Mutating an antibody Fv against a Eubacteriales RNA-binding protein

The target is an RNA-binding protein from Eubacteriales, or possibly one domain of it. Its binding site spans a patch of strands, part of a helix and two loops.

Target sequence: MVIYEQGGLVKSLSGHDKNEIFVILREEGEYLYLADGKTRTSDKPKRKNKKHVQIIHVKKEELNQKLVQGLPVTDVEIKTFIRHFKREN

Starting Fv: VH: QVQLVQSGGEVKKPGASVKVSCKASGYDIDFFANSWVRQAPGQGLEWMGWILQPQRQTNYEQKFQGRVTMTTDTSTGTAYMELRSLTSDDTAVYYCARAYFAPLSPIRSTLLTVWGQGTTVTVSS VL: DIQLTQSPDSLAVSLGERATINCKSSQSLLYSKIKVNLLAWYQQKPGQPPKLLIYWASKRASGVPDRFSGSGSGTDFTLTISSLQAEDVAVYYCQQYFNKPSTFGGGTKVDIK

Computed backbone of the complex, before any changes:
Amino acid sequence: MVIYEQGGLVKSLSGHDKNEIFVILREEGEYLYLADGKTRTSDKPKRKNKKHVQIIHVKKEELNQKLVQGLPVTDVEIKTFIRHFKREN
Amino acid sequence: QVQLVQSGGEVKKPGASVKVSCKASGYDIDFFANSWVRQAPGQGLEWMGWILQPQRQTNYEQKFQGRVTMTTDTSTGTAYMELRSLTSDDTAVYYCARAYFAPLSPIRSTLLTVWGQGTTVTVSS
Amino acid sequence: DIQLTQSPDSLAVSLGERATINCKSSQSLLYSKIKVNLLAWYQQKPGQPPKLLIYWASKRASGVPDRFSGSGSGTDFTLTISSLQAEDVAVYYCQQYFNKPSTFGGGTKVDIK
């Protein structure tokens, strides 16, 4: 069973954004709200079906804590996490 | 840029209803909770309730339960608050505000991060 | 309901001096799961809507100047403006978001002496 945690990462499997990496802002049923801090910001996340993404088993604990508490996350925080992940992989 | 723009001020008689609009721009209204707060002249802030799409969940403060209806229109990005059976005690500035939905928090709504400019509603006979 | 009592109701402070505002809660606002206090501070300048200053009792919101700081825990909280500026003339409100209904303090008006 795949667990989609707030502050975790996914990779898009389809569509215009195929292979792009996103931070999970929230899970709702079969859908995720996703942001990359660039074209899909924390203010305008992308809504995407779970079947069109692949989970990446990493999570930024600080983002997780903010998101589960309903606190603001910034596009800089999101971009920084994604950039750090890409640099290490 | 993120902003909330509210409808203009209104003058109402006791017993009437008022419906205030709140147009969101720069953000996805369906991702956030929309809260309403009022402020009577010379008084402090009073929380009225919130609405969260897409489930159309509402949570109203007890004193407004039964006389308030909060809705959203996803196609226009607009939130609405309707208050019925107005009295002079309802004279206030009404604010809409953006709040994050926090499913694991005690009240499932949190900080009011972006505020509309306010809508003055005056109830007088 | 959780009651928030602010003190003083108003204060006048000389430019460049410290302003101190207190907020007392009728019950603890400490969220023990992650040990943060679910208290926020808002600034409302004349003729304007409120603006978020502080959350978790002590964390500054984005774009808020360093002269604003929050402190306290449990039931007793303080907002401090370390060097009052002309643009800081406003009414300041604390808010608890620990339990419903969410409630606000009565406000503290800050003026220049």
């Amino acid at each position: 069973m795949v667990i989609y945690e707030q502050g975790g990462l996914v990779k898009s499997l389809s569509g215009h954004d195929k292979n792009e990496i996103f931070v999970i802002l929230r899970e709702e049923g079969e859908y995720l709200y996703l942001a990359d801090g660039k074209t899909r910001t924390s203010d305008k996340p992308k809504r995407k079906n779970k079947k069109h993404v692949q989970i990446i088993h990493v999570k930024k604990e600080e983002l997780n804590q903010k998101l589960v508490q309903g606190l603001p996350v910034t596009d800089v925080e999101i971009k920084t996490f994604i950039r750090h992940f890409k640099r290490e992989n | 840029q993120v902003q909330l723009v509210q409808s203009g001020g209104e003058v109402k008689k006791p017993g009437a209803s008022v419906k205030v609009s709140c147009k969101a721009s720069g953000y996805d209204i369906d991702f956030f909770a929309n809260s309403w707060v009022r402020q009577a002249p010379g008084q402090g802030l009073e929380w009225m309730g919130w609405i969260l799409q897409p489930q159309r969940q509402t949570n109203y403060e007890q004193k407004f339960q039964g006389r308030v209806t909060m809705t959203t229109d996803t196609s226009t990005g607009t939130a609405y608050m309707e208050l019925r059976s107005l009295t002079s005690d309802d004279t206030a500035v009404y604010y809409c505000a953006r709040a994050y939905f926090a499913p694991l928090s005690p009240i499932r709504s949190t900080l009011l991060t972006v505020w509309g400019q306010g809508t003055t509603v005056t109830v007088s006979s | 309901d959780i009651q928030l009592t602010q003190s003083p109701d108003s204060l006048a402070v000389s430019l460049g001096e410290r302003a101190t505002i207190n907020c007392k809660s009728s019950q603890s606002l400490l969220y023990s799961k992650i040990k943060v206090n679910l208290l926020a501070w808002y600034q409302q300048k004349p003729g304007q809507p409120p603006k978020l200053l502080i959350y978790w009792a002590s964390k500054r919101a984005s774009g808020v100047p360093d002269r604003f700081s929050g402190s306290g825990s449990g039931t007793d909280f303080t907002l401090t403006i370390s060097s009052l500026q002309a643009e800081d003339v406003a009414v300041y409100y604390c808010q608890q978001y620990f339990n419903k209904p969410s409630t606000f303090g009565g406000g503290t008006k800050v003026d220049i002496k």

All structures and binding outcomes described here are computed predictions, not measurements. Numbering is sequential along each chain and follows no antibody scheme. Binder residues are marked VH or VL, and unmarked residues belong to the target.

In the starting model, VH CDR1 covers strand residues Leu25, Arg26 and Tyr33 and the loop around Asp43, which forms a salt bridge with VH Arg98. VH CDR3 and VL meet the helix at Gln65, Lys66 and Gln69, and the following loop at Gly70, Leu71 and Pro72. Each trial mutates the parent, meaning the best design so far.

1. VH Y100R, when placed in the parent, is predicted to shift binding very unfavorably. VH Tyr100, in CDR3, lies against Gly70, Leu71 and Pro72, whereas the arginine variant has no reliable placement on the target. A flexible, charged side chain is probably a poor substitute for a ring on this largely nonpolar loop.

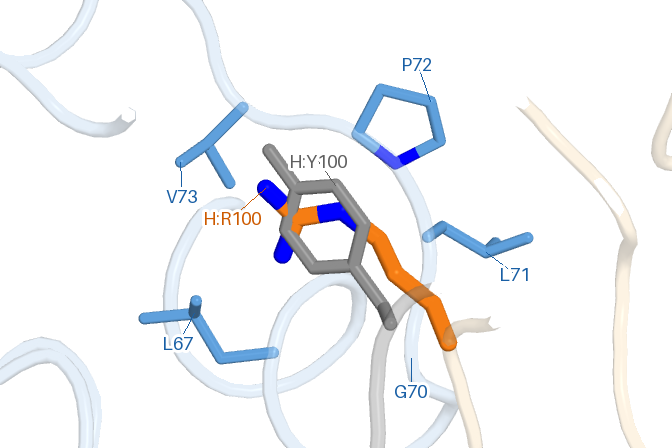
VH Y100R near Gly70, Leu71 and Pro72, with the old side chain gray, the new one orange and target residues blue. These views use one predicted model apiece and draw its polar contacts as dashes; the text follows the consensus of the predictions, so the two can differ.

2. VH Y27K, compared with the parent, is predicted to reduce affinity. VH Tyr27, in CDR1, rests against Asp43. Lysine might seem a natural partner for that acid, but the modelled complex becomes uncertain, suggesting that the ring's packing is worth more here than an added positive charge.

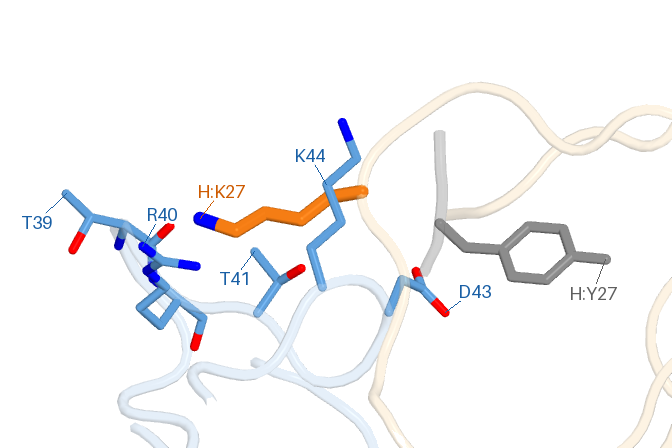
VH Y27K laid onto the parent's pose, near Arg40, Asp43 and Lys44.

3. Against the target, the VH F31L form is predicted to perform far worse than the parent. VH Phe31, in CDR1, contacts Leu25, Arg26, Tyr33 and Pro45, and its backbone hydrogen-bonds to Arg26. The variant cannot be positioned with confidence. Leucine is also hydrophobic, but may lack the breadth to cover this patch.

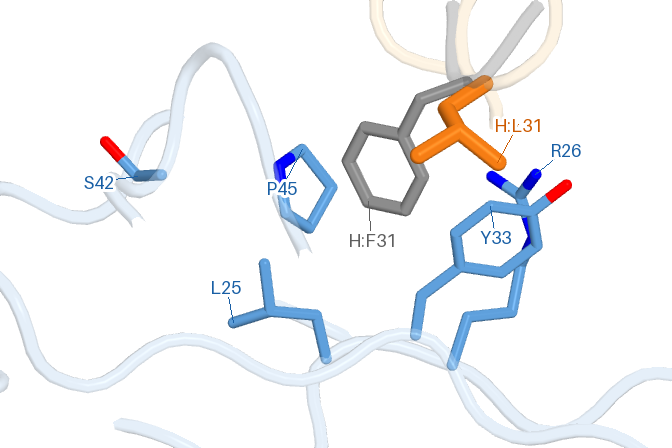
VH F31L laid onto the parent's pose, near Leu25, Arg26, Tyr33 and Pro45.

4. Placing VL Y31H in the parent causes a large unfavorable shift in predicted binding. VL Tyr31, in CDR1, leans on Gln69 of the helix, and no dependable pose emerges with histidine. The smaller, more polar ring may cover the glutamine less well.

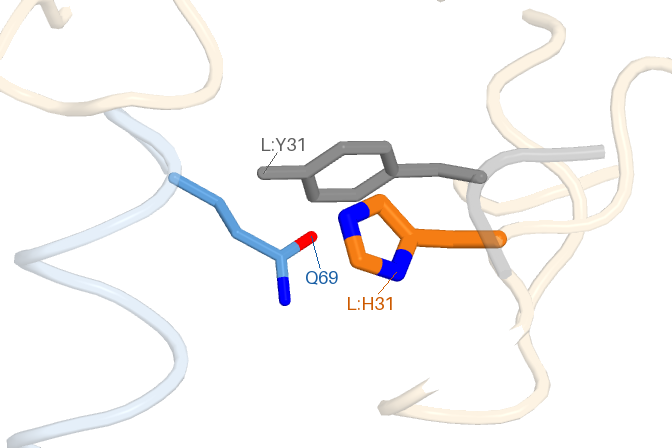
VL Y31H beside target Gln69.

5. VL Y31M is predicted to reduce affinity greatly relative to the parent. Methionine offers a flexible, nonpolar chain in place of the ring at Gln69, and again the complex is poorly defined. Together, the two substitutions suggest a preference for tyrosine's large ring, its hydroxyl, or both.

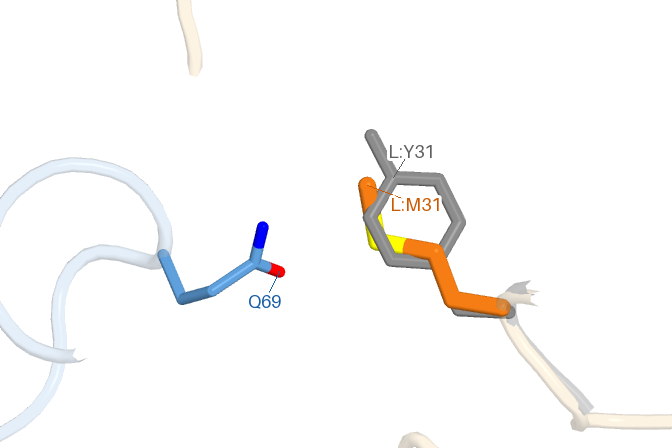
VL Y31M laid onto the parent's pose, beside Gln69.

6. The VH L104V form is expected to bind less well than the parent. VH Leu104, in CDR3, makes no consistent contact with the target, yet the shorter, branched valine leaves the binding geometry in doubt. The contacts do not explain this result.

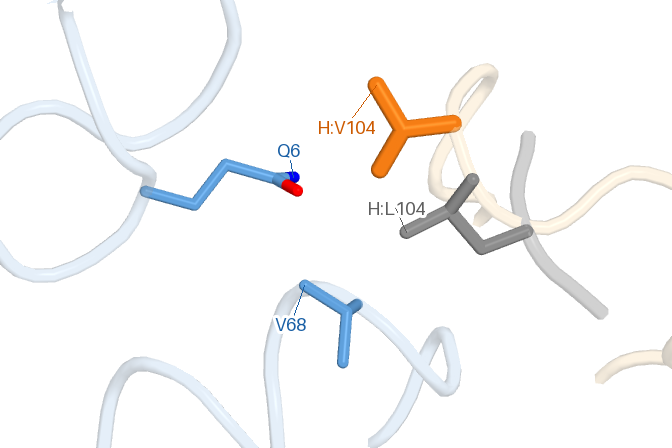
VH L104V with target Gln6 and Val68.

7. VH F32H, introduced into the parent, shifts computed binding very unfavorably. VH Phe32, in CDR1, flanks Asp43, as do VH Val2 and VH Tyr27. The histidine variant has no trustworthy pose. One possibility is that the nonpolar ring better shelters the salt bridge between Asp43 and VH Arg98.

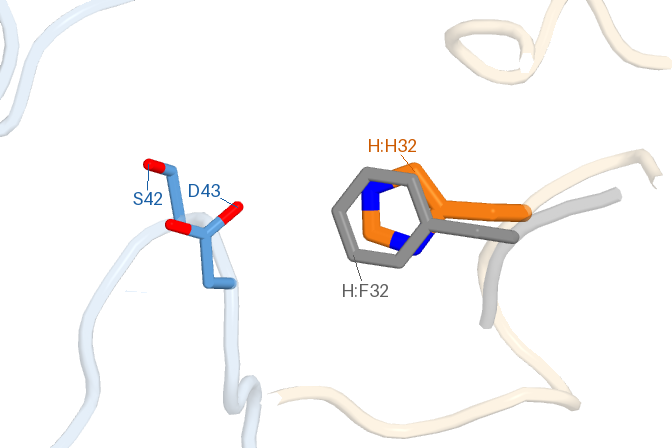
VH F32H beside target Ser42 and Asp43.

8. VH L111I, compared with the parent, is predicted to enhance affinity greatly. VH Leu111, in CDR3, touches Leu71, while isoleucine reaches both Leu71 and Pro72. Elsewhere, VH Pro54 gains a contact with Glu28, and VL Tyr97 with Leu71. Moving the branch toward the backbone seems to improve the fit without changing size or polarity. This variant becomes the parent.

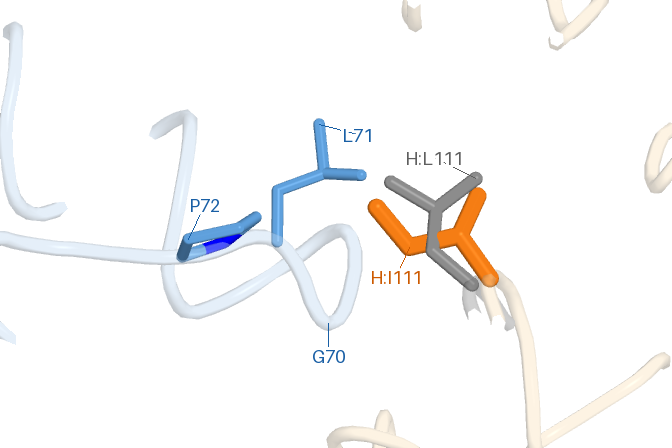
VH L111I with target Gly70, Leu71 and Pro72.

9. Against the target, the VH Y100D form is predicted to fare far worse than the parent. VH Tyr100 still covers Gly70, Leu71 and Pro72, but aspartate yields no convincing complex. A short carboxylate probably supplies little packing surface and is costly to remove from water.

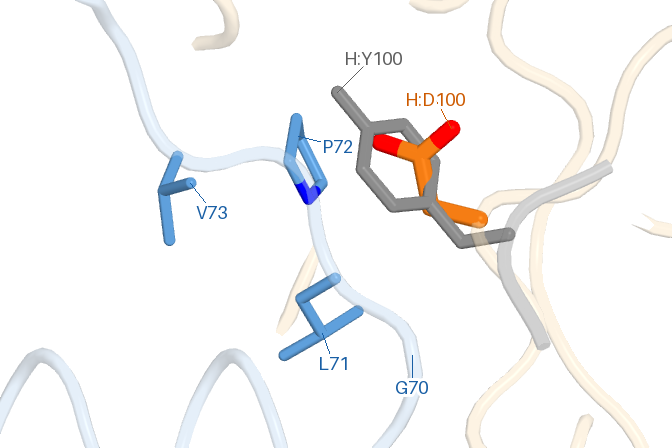
VH Y100D beside the target segment from Gly70 to Val73.

10. VL I34L, when placed in the parent, shifts predicted binding unfavorably. In this parent, VL Ile34 of CDR1 only grazes Gln65 and Gln69, and leucine meets both more fully. However, VH Phe101 loses Arg26, VH Ala102 loses Gln69, and VH Thr110 loses its hydrogen bond to the Gly70 backbone. The closer local fit apparently comes at the expense of VH CDR3.

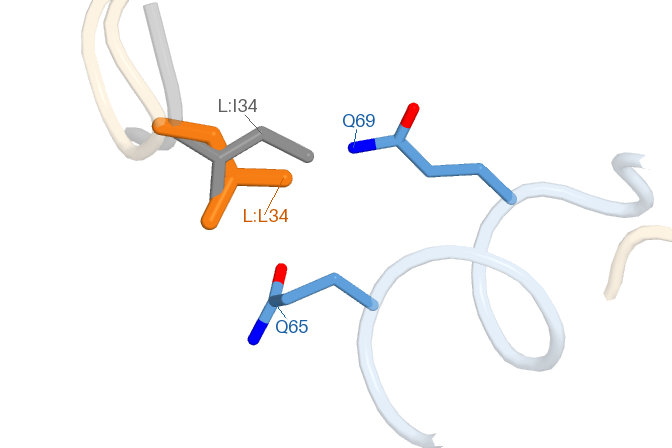
VL I34L beside target Gln65 and Gln69.

11. VH Y100M is predicted to lower affinity sharply compared with the parent. The tyrosine's contacts with Gly70, Leu71 and Pro72 give way to an uncertain pose. Since methionine is uncharged, charge alone cannot explain the losses at this position, and a flat, rigid shape may matter.

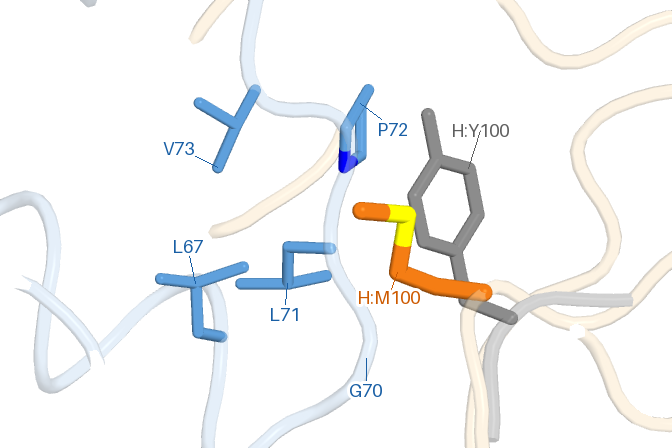
VH Y100M with target Leu67 and Gly70 through Val73.

12. The VH D28K form performs worse than the parent in predicted binding. This CDR1 position keeps its backbone-to-backbone hydrogen bond with Asp43, and lysine adds contacts with Lys44 and Pro45. Yet the hydrogen bond from VH Thr110 to Gly70 disappears, as does the contact of VL Tyr97 with Leu71. These losses, perhaps with repulsion from Lys44, seem to outweigh the added packing.

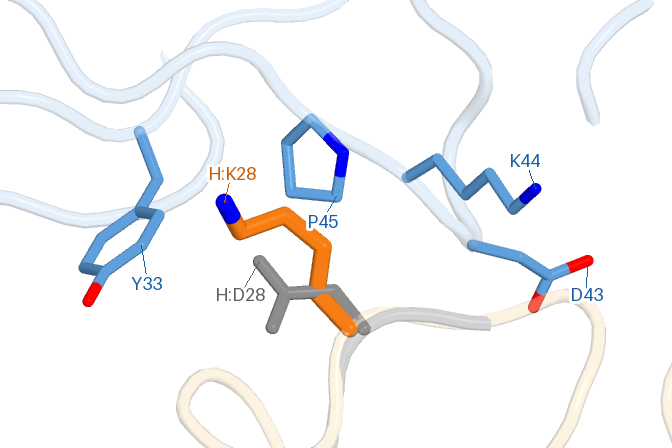
VH D28K near target Tyr33, Asp43, Lys44 and Pro45.

13. Placing VH Y100H in the parent causes a large favorable shift in predicted binding. Histidine keeps the tyrosine's contacts with Gly70 and Pro72 but gives up Leu71, while VL Trp56 now packs against Gln69 and hydrogen-bonds to it. Unlike arginine, aspartate and methionine, histidine preserves an aromatic ring, and its smaller size may let VL settle against the helix. The mutation is carried forward with VH L111I.

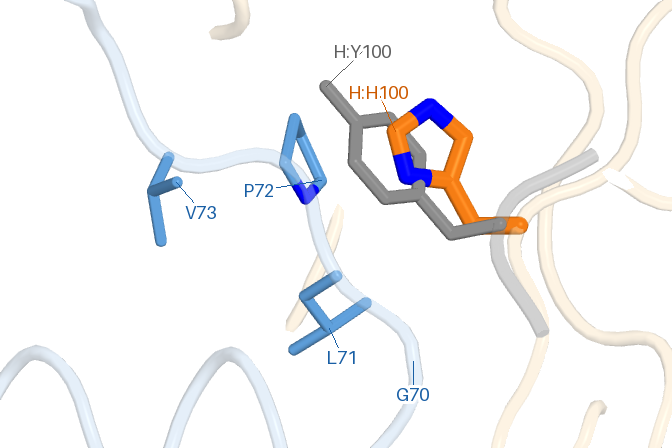
VH Y100H beside the target segment from Gly70 to Val73.

14. VL Y97K, compared with the parent, is predicted to reduce affinity greatly. VL Tyr97, in CDR3, sits against Leu71, whereas the lysine variant finds no well-defined pose. Exchanging a ring for a charge probably disrupts the hydrophobic surroundings of that leucine.

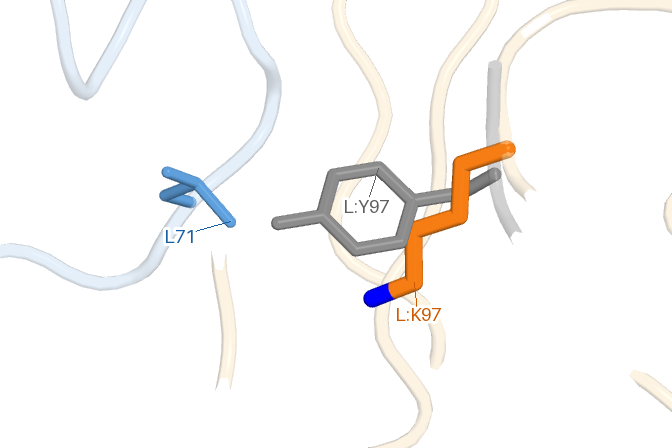
VL Y97K beside target Leu71.

15. Against the target, the VH P103R form is expected to perform worse than the parent. VH Pro103, in CDR3, packs against Arg26, but arginine merely brushes Glu27 and forms no salt bridge. The lost packing, a more flexible loop and a positive charge near Arg26 could each contribute.

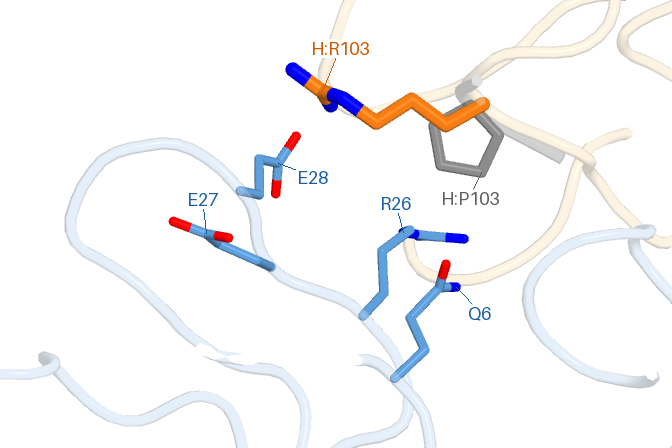
VH P103R near target Arg26, Glu27 and Glu28.

16. VH T110G, introduced into the parent, shifts modelled binding very unfavorably. VH Thr110, in CDR3, rests on Gly70 and hydrogen-bonds to its backbone. Glycine scarcely reaches that residue, and the hydrogen bond from VL Trp56 to Gln69 is also lost. The small, hydroxyl-bearing side chain appears to hold this part of the interface in register.

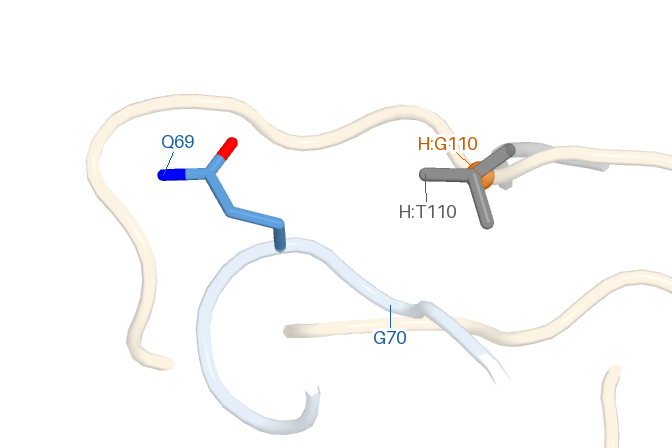
VH T110G beside target Gln69 and Gly70.

17. VH F31A is predicted to weaken affinity greatly relative to the parent. Alanine retains the backbone hydrogen bond to Arg26 and contacts with Tyr33 and Pro45, but loses the ring's packing against Leu25 and Arg26. Contacts rearrange elsewhere: VH Asp30, VH His100 and VH Thr113 gain interactions, while VH Phe101 loses Arg26, VL Tyr55 loses Pro72, and VH Thr110 loses its hydrogen bond. As with leucine, the likely shortcoming is the absence of a broad aromatic face.

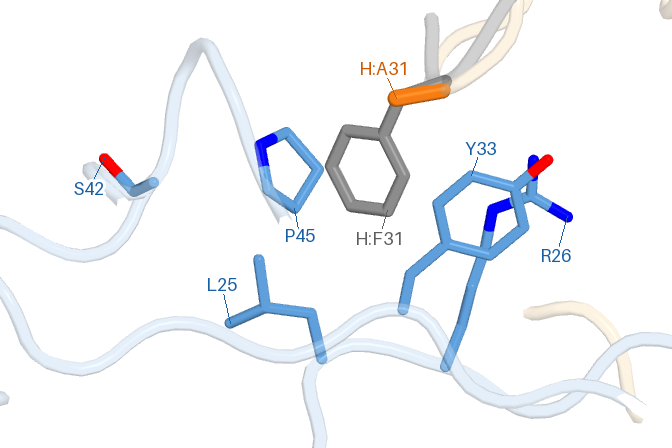
VH F31A near target Leu25, Arg26, Tyr33 and Pro45.

18. The VH L52K + VL A61Y form is predicted to bind better than the parent. VH Leu52, in CDR2, hardly contacts Arg26, whereas lysine forms a salt bridge with Glu28, although it lies close to the like charge of Arg26. VL Ala61, in its own chain's CDR2, has no consistent contact, whereas tyrosine reaches Pro72. Either mutation or both could account for the gain, since neither is tested alone. Both are kept.

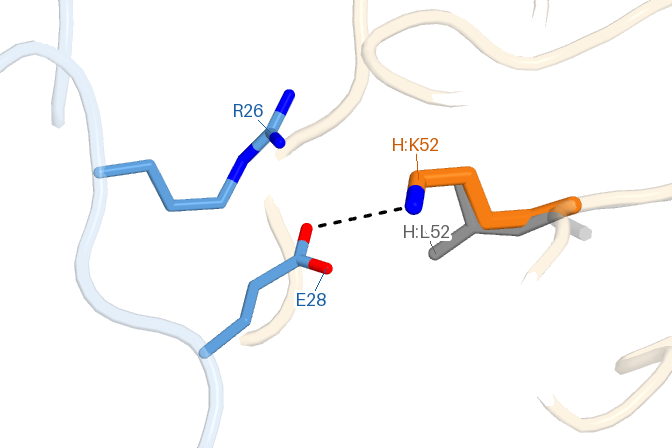
VH L52K beside target Arg26 and Glu28.

The best design overall carries VH L52K + VH Y100H + VH L111I + VL A61Y. It is predicted to bind far better than the starting Fv, and its interface is modelled with confidence.

Final Fv: VH: QVQLVQSGGEVKKPGASVKVSCKASGYDIDFFANSWVRQAPGQGLEWMGWIKQPQRQTNYEQKFQGRVTMTTDTSTGTAYMELRSLTSDDTAVYYCARAHFAPLSPIRSTILTVWGQGTTVTVSS VL: DIQLTQSPDSLAVSLGERATINCKSSQSLLYSKIKVNLLAWYQQKPGQPPKLLIYWASKRYSGVPDRFSGSGSGTDFTLTISSLQAEDVAVYYCQQYFNKPSTFGGGTKVDIK

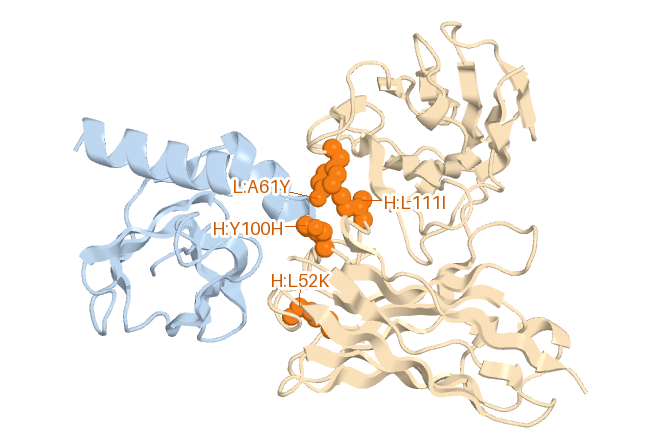
The final complex, with the target pale blue, the binder pale orange and side chains that differ from the start as orange spheres.

The predictions favor a closely fitted, largely nonpolar surface around Gly70, Leu71 and Pro72. It combines a compact ring at VH His100, a beta-branched hydrophobic side chain at VH Ile111, an aromatic ring at VL Tyr97 and a hydrogen bond from VH Thr110. On the adjoining helix, VL Tyr31 and VL Trp56 present large aromatic side chains to Gln69.

Across the rest of the site, they favor the broad ring of VH Phe31 over the strands, VH Pro103 against Arg26, and the rings of VH Tyr27 and VH Phe32 around Asp43, which pairs with VH Arg98. VH Lys52 near Glu28 and VL Tyr61 on Pro72 are favored as a pair.

The predictions disfavor replacing the tested interface rings with charged or aliphatic side chains, and histidine suits only one of the three ring positions where it is tried. They also favor leaving VH Leu104, VH Asp28 and VL Ile34 in place, and avoiding extra local packing that costs the hydrogen bond to the Gly70 backbone.